Scientist: The target is the EIIB subunit of a PTS transporter from Bacillales, possibly just one domain: MKYEQLAKDILKNVGGKENINSVFHCITRLRFKLKDENIANTKEIEKLDGVISVIKSGGQYQVVIGNHVPDVFSAVLE

The starting binder is a nanobody, numbered sequentially along its chain: QVQLQESGGGLEQPGGSLRLSCATSGVTLRIQDIGWYRQAPGKQRELVATFIDARKPYYADFVEGRFTISRDNAKNTVYLQMNGLRPEDTAVYYCHAELEDDSGFYTEDYWGQGTQVTVSS

Predicted structure:
């Protein structure tokens, strides 16, 4: 329940599913490959409760969450 | 082979201090994140403190300024200084590292064996 709203807010602010080529996760982060990173509203994502930071590296848009990444990832896939 | 070796756990009184160490060896990829998680019996593992992107420390809210993460690059060791210990800090503390290659497409994560911290009530 809590993670579903976080996932929705992240999806909205990365530009929706149409801006996502792929997503996977590691233990601390969601890792997006976005079609256009300039569409993503990084400032809003960093304000979300449960988001530690956003890092853009290696062609990935990384949303650092720490705990509960698998639950957020599952909700993102919905 | 990457190894994370924790030490420094033990029994303390409330208000006491412990310093945990995590020695790293066998690292051939870049360390992206390195830090500490804890797990009390019957609870989920939770983040305590970590360096994000090998530079900025992050602390969970429950730390409340009591713990400090630090790093000694010459010794390949990350420390957690725990002050103001409380009985609710009782848990197994794990070192965790996430490594990645230069491209960021290949990642690995490693956990240490854990070190027990017990704070008497």
């Amino acid at each position: 329940m809590k993670y579903e709203q976080l996932a929705k807010d992240i999806l909205k602010n990365v530009g929706g599913k149409e801006n996502i080529n792929s997503v996977f996760h590691c233990i601390t982060r969601l890792r997006f490959k976005l079609k256009d990173e300039n569409i993503a509203n990084t400032k809003e994502i960093e304000k979300l409760d449960g988001v530690i930071s956003v890092i853009k590296s290696g062609g990935q848009y990384q949303v650092v969450i720490g705990n509960h990444v698998p639950d957020v990832f599952s909700a993102v896939l919905e | 082979q990457v190894q994370l070796q924790e030490s420094g756990g033990g029994l303390e009184q409330p208000g006491g201090s412990l310093r945990l160490s995590c020695a790293t060896s066998g690292v051939t990829l870049r360390i992206q994140d390195i830090g500490w998680y804890r797990q009390a019996p019957g609870k989920q593992r939770e983040l305590v403190a970590t360096f994000i992107d090998a530079r900025k420390p992050y602390y969970a809210d429950f730390v409340e300024g009591r713990f400090t993460i630090s790093r000694d690059n010459a010794k390949n060791t990350v420390y957690l200084q725990m002050n103001g210990l409380r009985p609710e800090d009782t848990a197994v503390y794990y070192c965790h590292a996430e490594l990645e290659d230069d491209s960021g497409f290949y990642t690995e994560d490693y956990w240490g064996q854990g070190t027990q911290v017990t704070v008497s009530s």

Where do they meet?

Colleague: The site combines target strand residues, including C26, R29, R31, I52 and V64, with loop residues such as I27, T28 and N67. The nanobody's D33 forms a salt bridge with R29, while its E98 and E100 pair with R31. Its CDR2 covers the hydrophobic I52 and V64, and its H96 and D109 lie against I27. None of these binders has been made or tested, so all structures and binding effects are predictions.

Scientist: What does E98Y/F105V do in CDR3?

Colleague: It underperforms the starting design in silico. E98 touches the target's C26, hydrogen-bonds to T28 and pairs with R31, whereas F105 only grazes Q60. The candidate has no reliable pose. Tyrosine may be too bulky at 98, but the two changes cannot be separated.

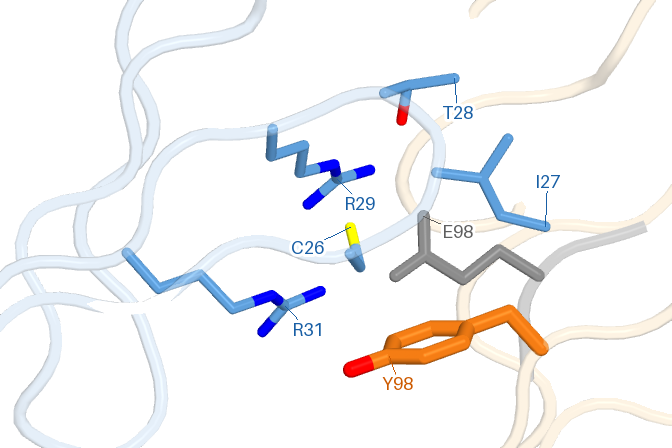
E98Y near target C26, T28 and R31, with the old side chain gray, the new one orange and target residues blue. In every panel, a dashed line is a polar contact in that particular model; the description keeps to bonds found in a majority of the models.

Scientist: And Y58L, in CDR2?

Colleague: It is about level by the score, so the starting design remains our template. Y58 rests against the target's I52. Leucine could plausibly offer a similar hydrophobic surface, but the pose is too uncertain to tell.

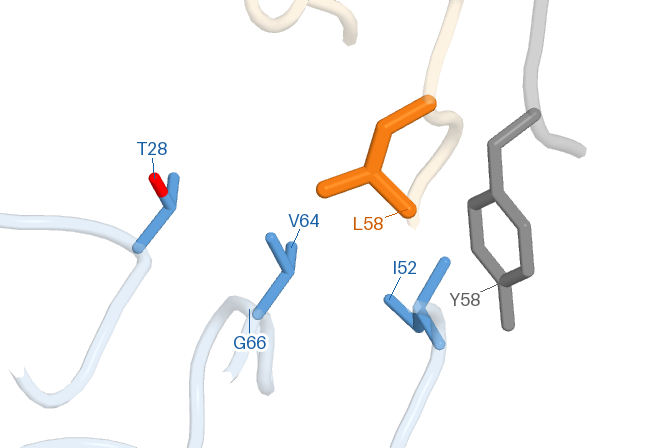
Y58L near target I52 and V64.

Scientist: How does E98V/G104H fare?

Colleague: It is a better predicted binder and becomes the template. V98 keeps the contact with target C26 but gives up the bonds to T28 and R31. G104 bonds through its backbone to R31 and Q60; histidine keeps the Q60 bond and adds packing against G58. Elsewhere, the binder's Q32 gains a hydrogen bond to Q62, Y37 meets I27, and D53 pairs with R29. A compact side chain at 98 may let the interface settle differently, although either change could be responsible.

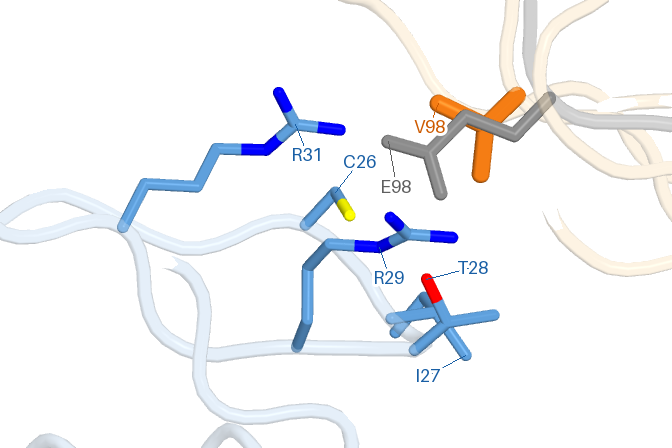
E98V near target C26, T28 and R31.

Scientist: What about D109E, further along CDR3?

Colleague: It is expected to hurt badly. In the template, D109 lies against the target's C26 and I27 and hydrogen-bonds to the I27 backbone. With glutamate, no dependable pose emerges. The charge is unchanged, so the extra methylene probably puts the carboxylate in the wrong place for that bond.

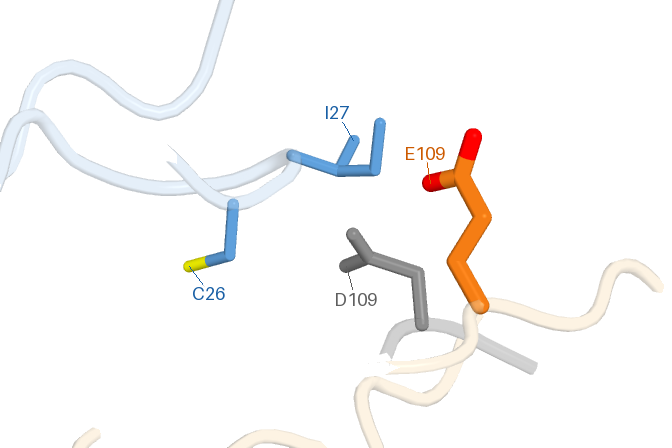
D109E beside target C26 and I27.

Scientist: Next is T107R/D109I.

Colleague: That is far inferior by the score, and its placement is uncertain. T107 sits against the target's R31, where another arginine could be repelled. Isoleucine at 109 has no side-chain group to bond with the I27 backbone. Either could account for the drop.

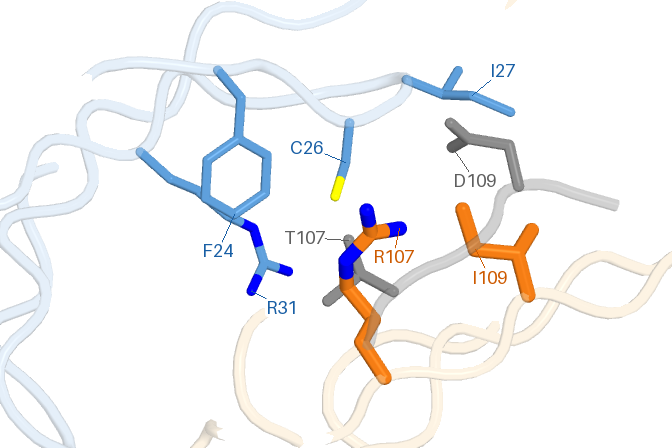
T107R/D109I near target C26, I27 and R31.

Scientist: What happens with D33Y/D53N, in CDR1 and CDR2?

Colleague: The candidate is a much poorer predicted binder, with no trustworthy pose. Both aspartates form salt bridges with target R29, and D33 also touches and hydrogen-bonds to T28. Neutralizing both presumably leaves R29 without its charged partners, and tyrosine adds bulk besides.

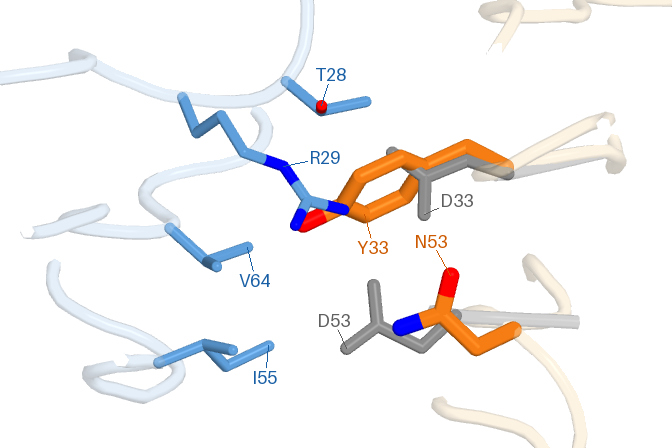
D33Y/D53N laid onto the template's pose, near target T28 and R29.

Scientist: And D109K?

Colleague: It underperforms in silico. Lysine makes no lasting target contact in place of the aspartate's hold on C26 and I27, and the nanobody shifts. Its I52 gains V64 and its Y106 reaches R31 and Q60, but Q32 leaves R29, D33 stops packing against T28, and Y37 loses a bond to the G66 backbone. This suggests that D109 helps set the orientation of the whole binder.

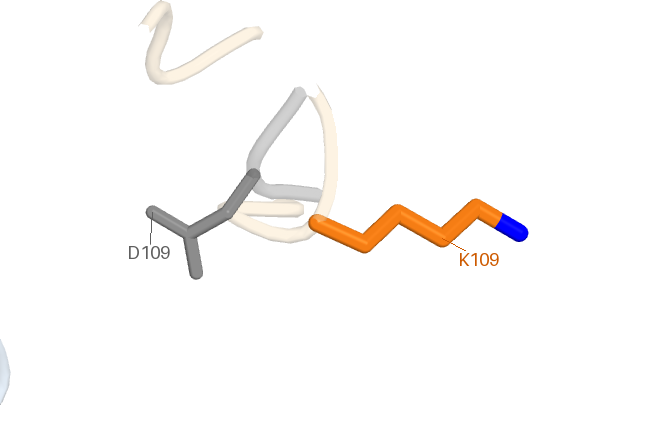
D109K with the old binder laid onto the new pose, and no target residue close enough to draw.

Scientist: What do the predictions say about E100P/S103R?

Colleague: The pair is expected to hurt considerably. E100 forms a salt bridge with target R31, while S103 has no regular partner. The candidate cannot be placed with confidence. Proline removes the charge and constrains CDR3, and the new arginine adds positive charge to a loop facing R31, so both are plausible causes.

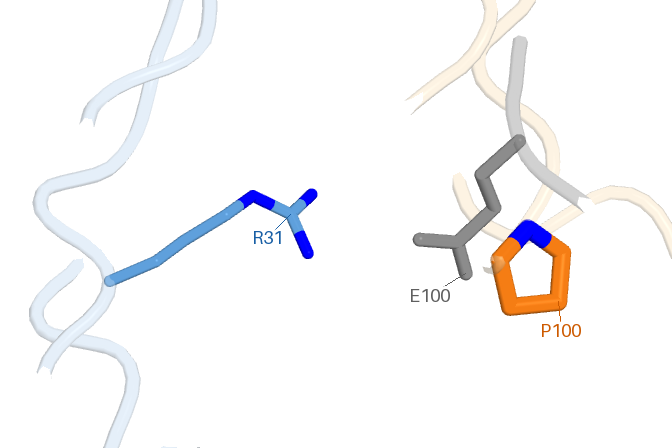
E100P beside target R31.

Scientist: How about D109S?

Colleague: It is far inferior by the score, and the pose is unresolved. Serine is small and can hydrogen-bond, but it is shorter than aspartate and neutral. Polarity alone seems insufficient to hold the target's C26 and I27.

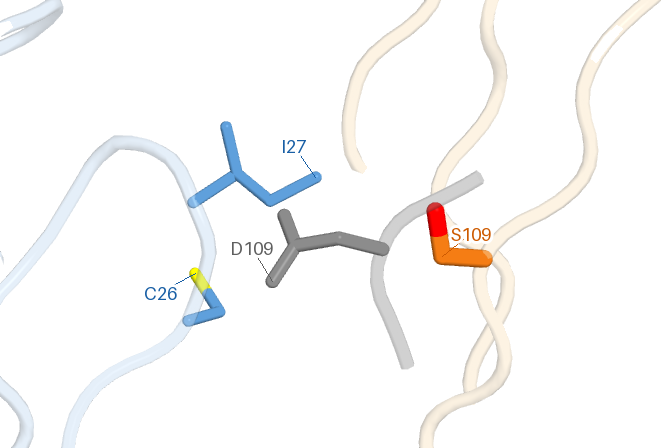
D109S beside target C26 and I27.

Scientist: Then there is D33E/D109F.

Colleague: It underperforms heavily in silico, without a credible pose. Glutamate retains the charge that suits target R29, but its length may spoil the fit against T28. Phenylalanine cannot reproduce the side-chain bond to the I27 backbone. Since changing D109 alone is already costly, this says little about D33E.

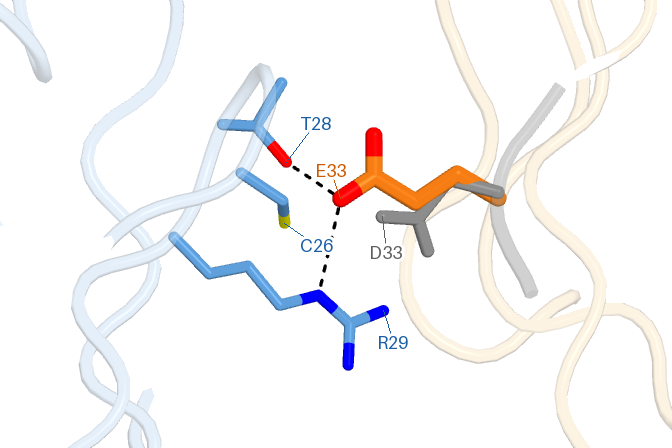
D33E near target C26, T28 and R29.

Scientist: What comes of D33A/S103I?

Colleague: A much poorer predicted binder, again with no settled pose. Alanine removes the carboxylate that engages the target's T28 and R29. S103 has no consistent contact to lose, which makes D33A the likelier cause, though isoleucine might also disturb the loop.

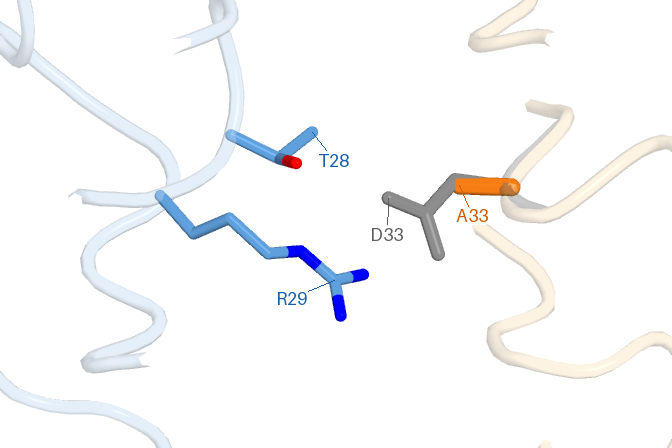
D33A laid onto the template's pose, beside target T28 and R29.

Scientist: And V98M?

Colleague: It is inferior by the score. Methionine touches target C26 just as valine does, and the binder's I52 gains V64. However, Q32 loses its hydrogen bonds to R31 and Q62, and D33 no longer packs against T28. The longer side chain may nudge CDR1 out of position.

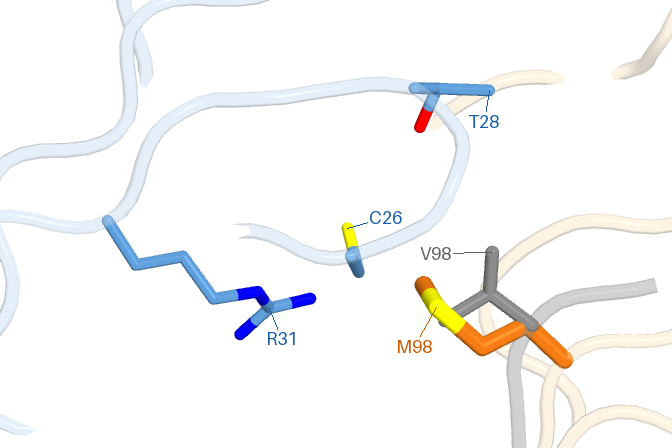
V98M near target C26, T28 and R31.

Scientist: Where does Y58E/S103A land?

Colleague: Roughly even with the template in silico, and it is not carried forward. Glutamate still rests on the target's I52, presumably through its methylenes. A103 just brushes G58, and the binder's own I52 picks up V64. An aromatic ring at 58 appears to be dispensable, at least in this pairing.

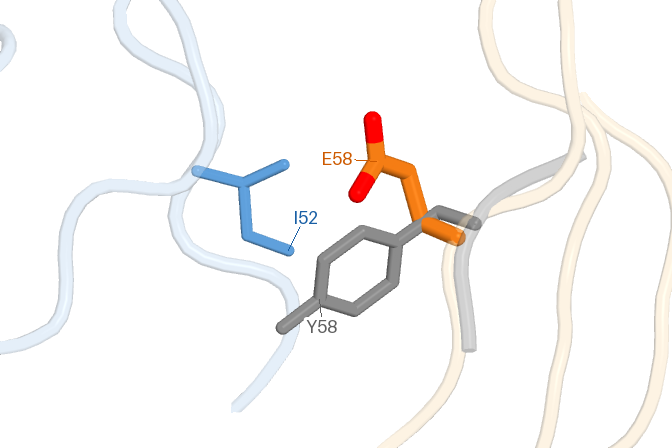
Y58E beside target I52.

Scientist: What about Y58R?

Colleague: It is expected to hurt substantially. Tyrosine's contact with target I52 gives way to an undetermined pose. With leucine and glutamate apparently tolerated, arginine's positive charge or length may be the problem, but the contacts do not settle it.

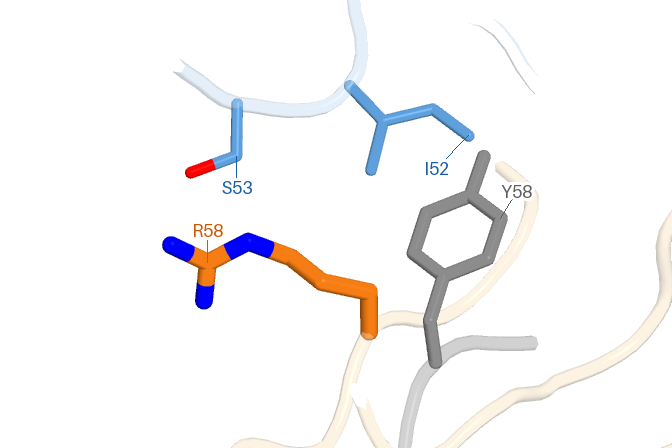
Y58R near target I52 and S53.

Scientist: How does Y58F/F105Q compare?

Colleague: It outperforms the template in silico and replaces it. F58 keeps a ring against the target's I52, without the hydroxyl. Position 105 goes from skimming K33 to having no regular contact, and the binder's Q32 loses its bond to Q62. The contacts do not explain the gain. Phenylalanine may suit the nonpolar patch, or glutamine may suit a largely unengaged loop position.

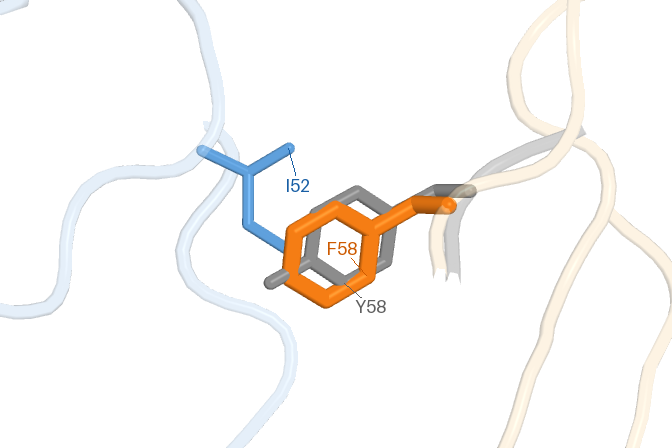
Y58F beside target I52.

Scientist: And I52A/F58L, both in the binder's CDR2?

Colleague: That is a far poorer predicted binder. The nanobody's I52 packs against the target's I52, whereas alanine only grazes R29 and I55. L58 spreads across target I52, S53 and V64, and Q32 regains Q62, but the D33 packing on T28, the Q44 bond to Y3 and the T107 contact with R31 disappear. Y58L is neutral in the starting design, so the lost bulk at 52 is the likelier culprit.

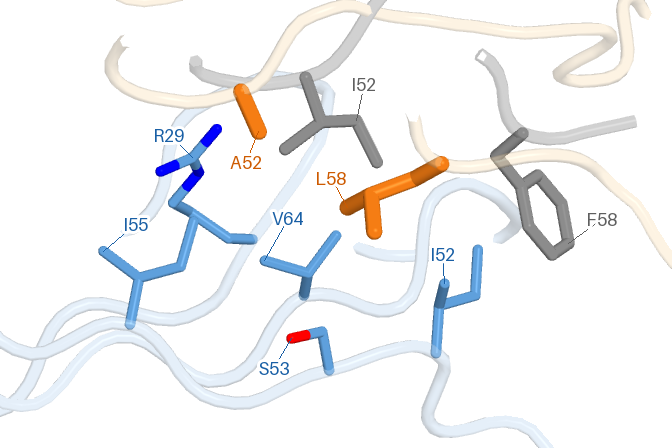
I52A/F58L near target R29, I52, S53, I55 and V64.

Scientist: What does V98A/D109T give?

Colleague: It is markedly inferior by the score, with no convincing pose. V98 and D109 both lie against target C26. Alanine offers less surface there, and threonine, like serine, probably cannot reproduce the aspartate's bond to the I27 backbone. The cost of V98A itself is unknown.

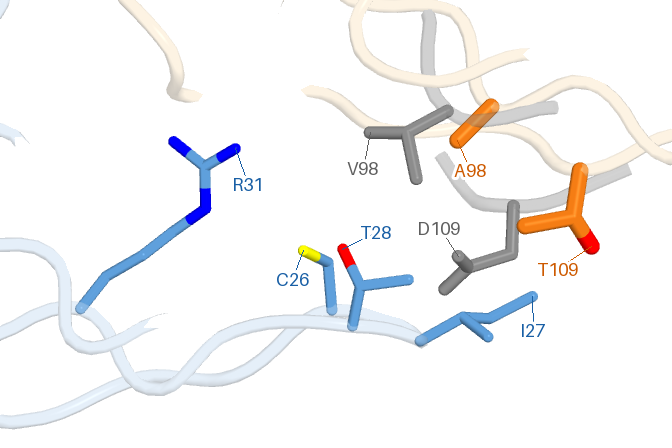
V98A/D109T near target C26, I27, T28 and R31.

Scientist: How about E100D?

Colleague: It is expected to help, and becomes the template. The salt bridge with target R31 survives on a shorter side chain. The binder's H104 trades its backbone bond to Q60 for packing against that residue and a bond to the S57 backbone, while Q44 loses its bond to Y3. The shorter link may seat CDR3 more snugly.

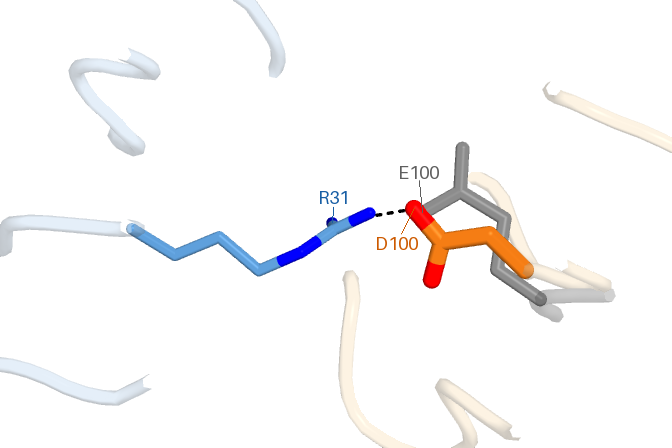
E100D beside target R31.

Scientist: And D100W/D109W?

Colleague: It underperforms severely in silico, and no pose is well supported. Large neutral rings replace the carboxylates that engage target R31 and the I27 backbone. Lost polar bonds and crowding could both contribute.

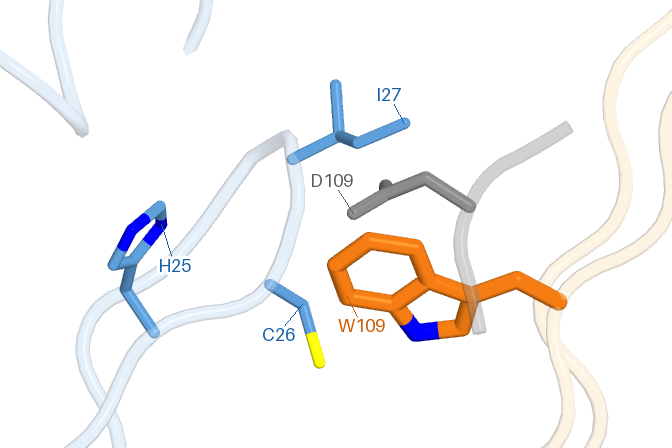
D109W near target H25, C26 and I27.

Scientist: Which design is best overall?

Colleague: The one carrying Y58F/E98V/E100D/G104H/F105Q. It is far superior to the start by the score, although its predicted interface is only moderately confident. Its sequence is: QVQLQESGGGLEQPGGSLRLSCATSGVTLRIQDIGWYRQAPGKQRELVATFIDARKPFYADFVEGRFTISRDNAKNTVYLQMNGLRPEDTAVYYCHAVLDDDSHQYTEDYWGQGTQVTVSS

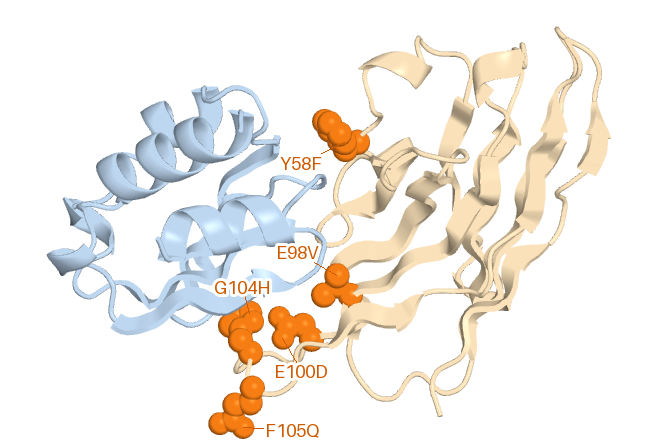
The final complex, with the target pale blue, the binder pale orange and side chains that differ from the start as orange spheres.

Scientist: So what does this target want from a binder?

Colleague: The predictions favor short acidic side chains facing its arginines: the binder's D33 and D53 at R29, and D100 at R31. They also favor aspartate at 109, bonded to the target's I27 backbone, since even glutamate and serine are much poorer there. The binder's Y37, H96 and W111 surround that same I27.

For packing, they favor a compact valine at 98 against target C26, and the binder's I52 and F58 over the target's hydrophobic I52 patch. H104 fits along target S57, G58 and Q60, though its benefit is never isolated, nor is that of F58 or Q105.

They argue against replacing D109, lengthening V98 to methionine or putting arginine at 58. Paired changes also suggest avoiding a smaller residue at 52 or the loss of acidic partners for R29 and R31.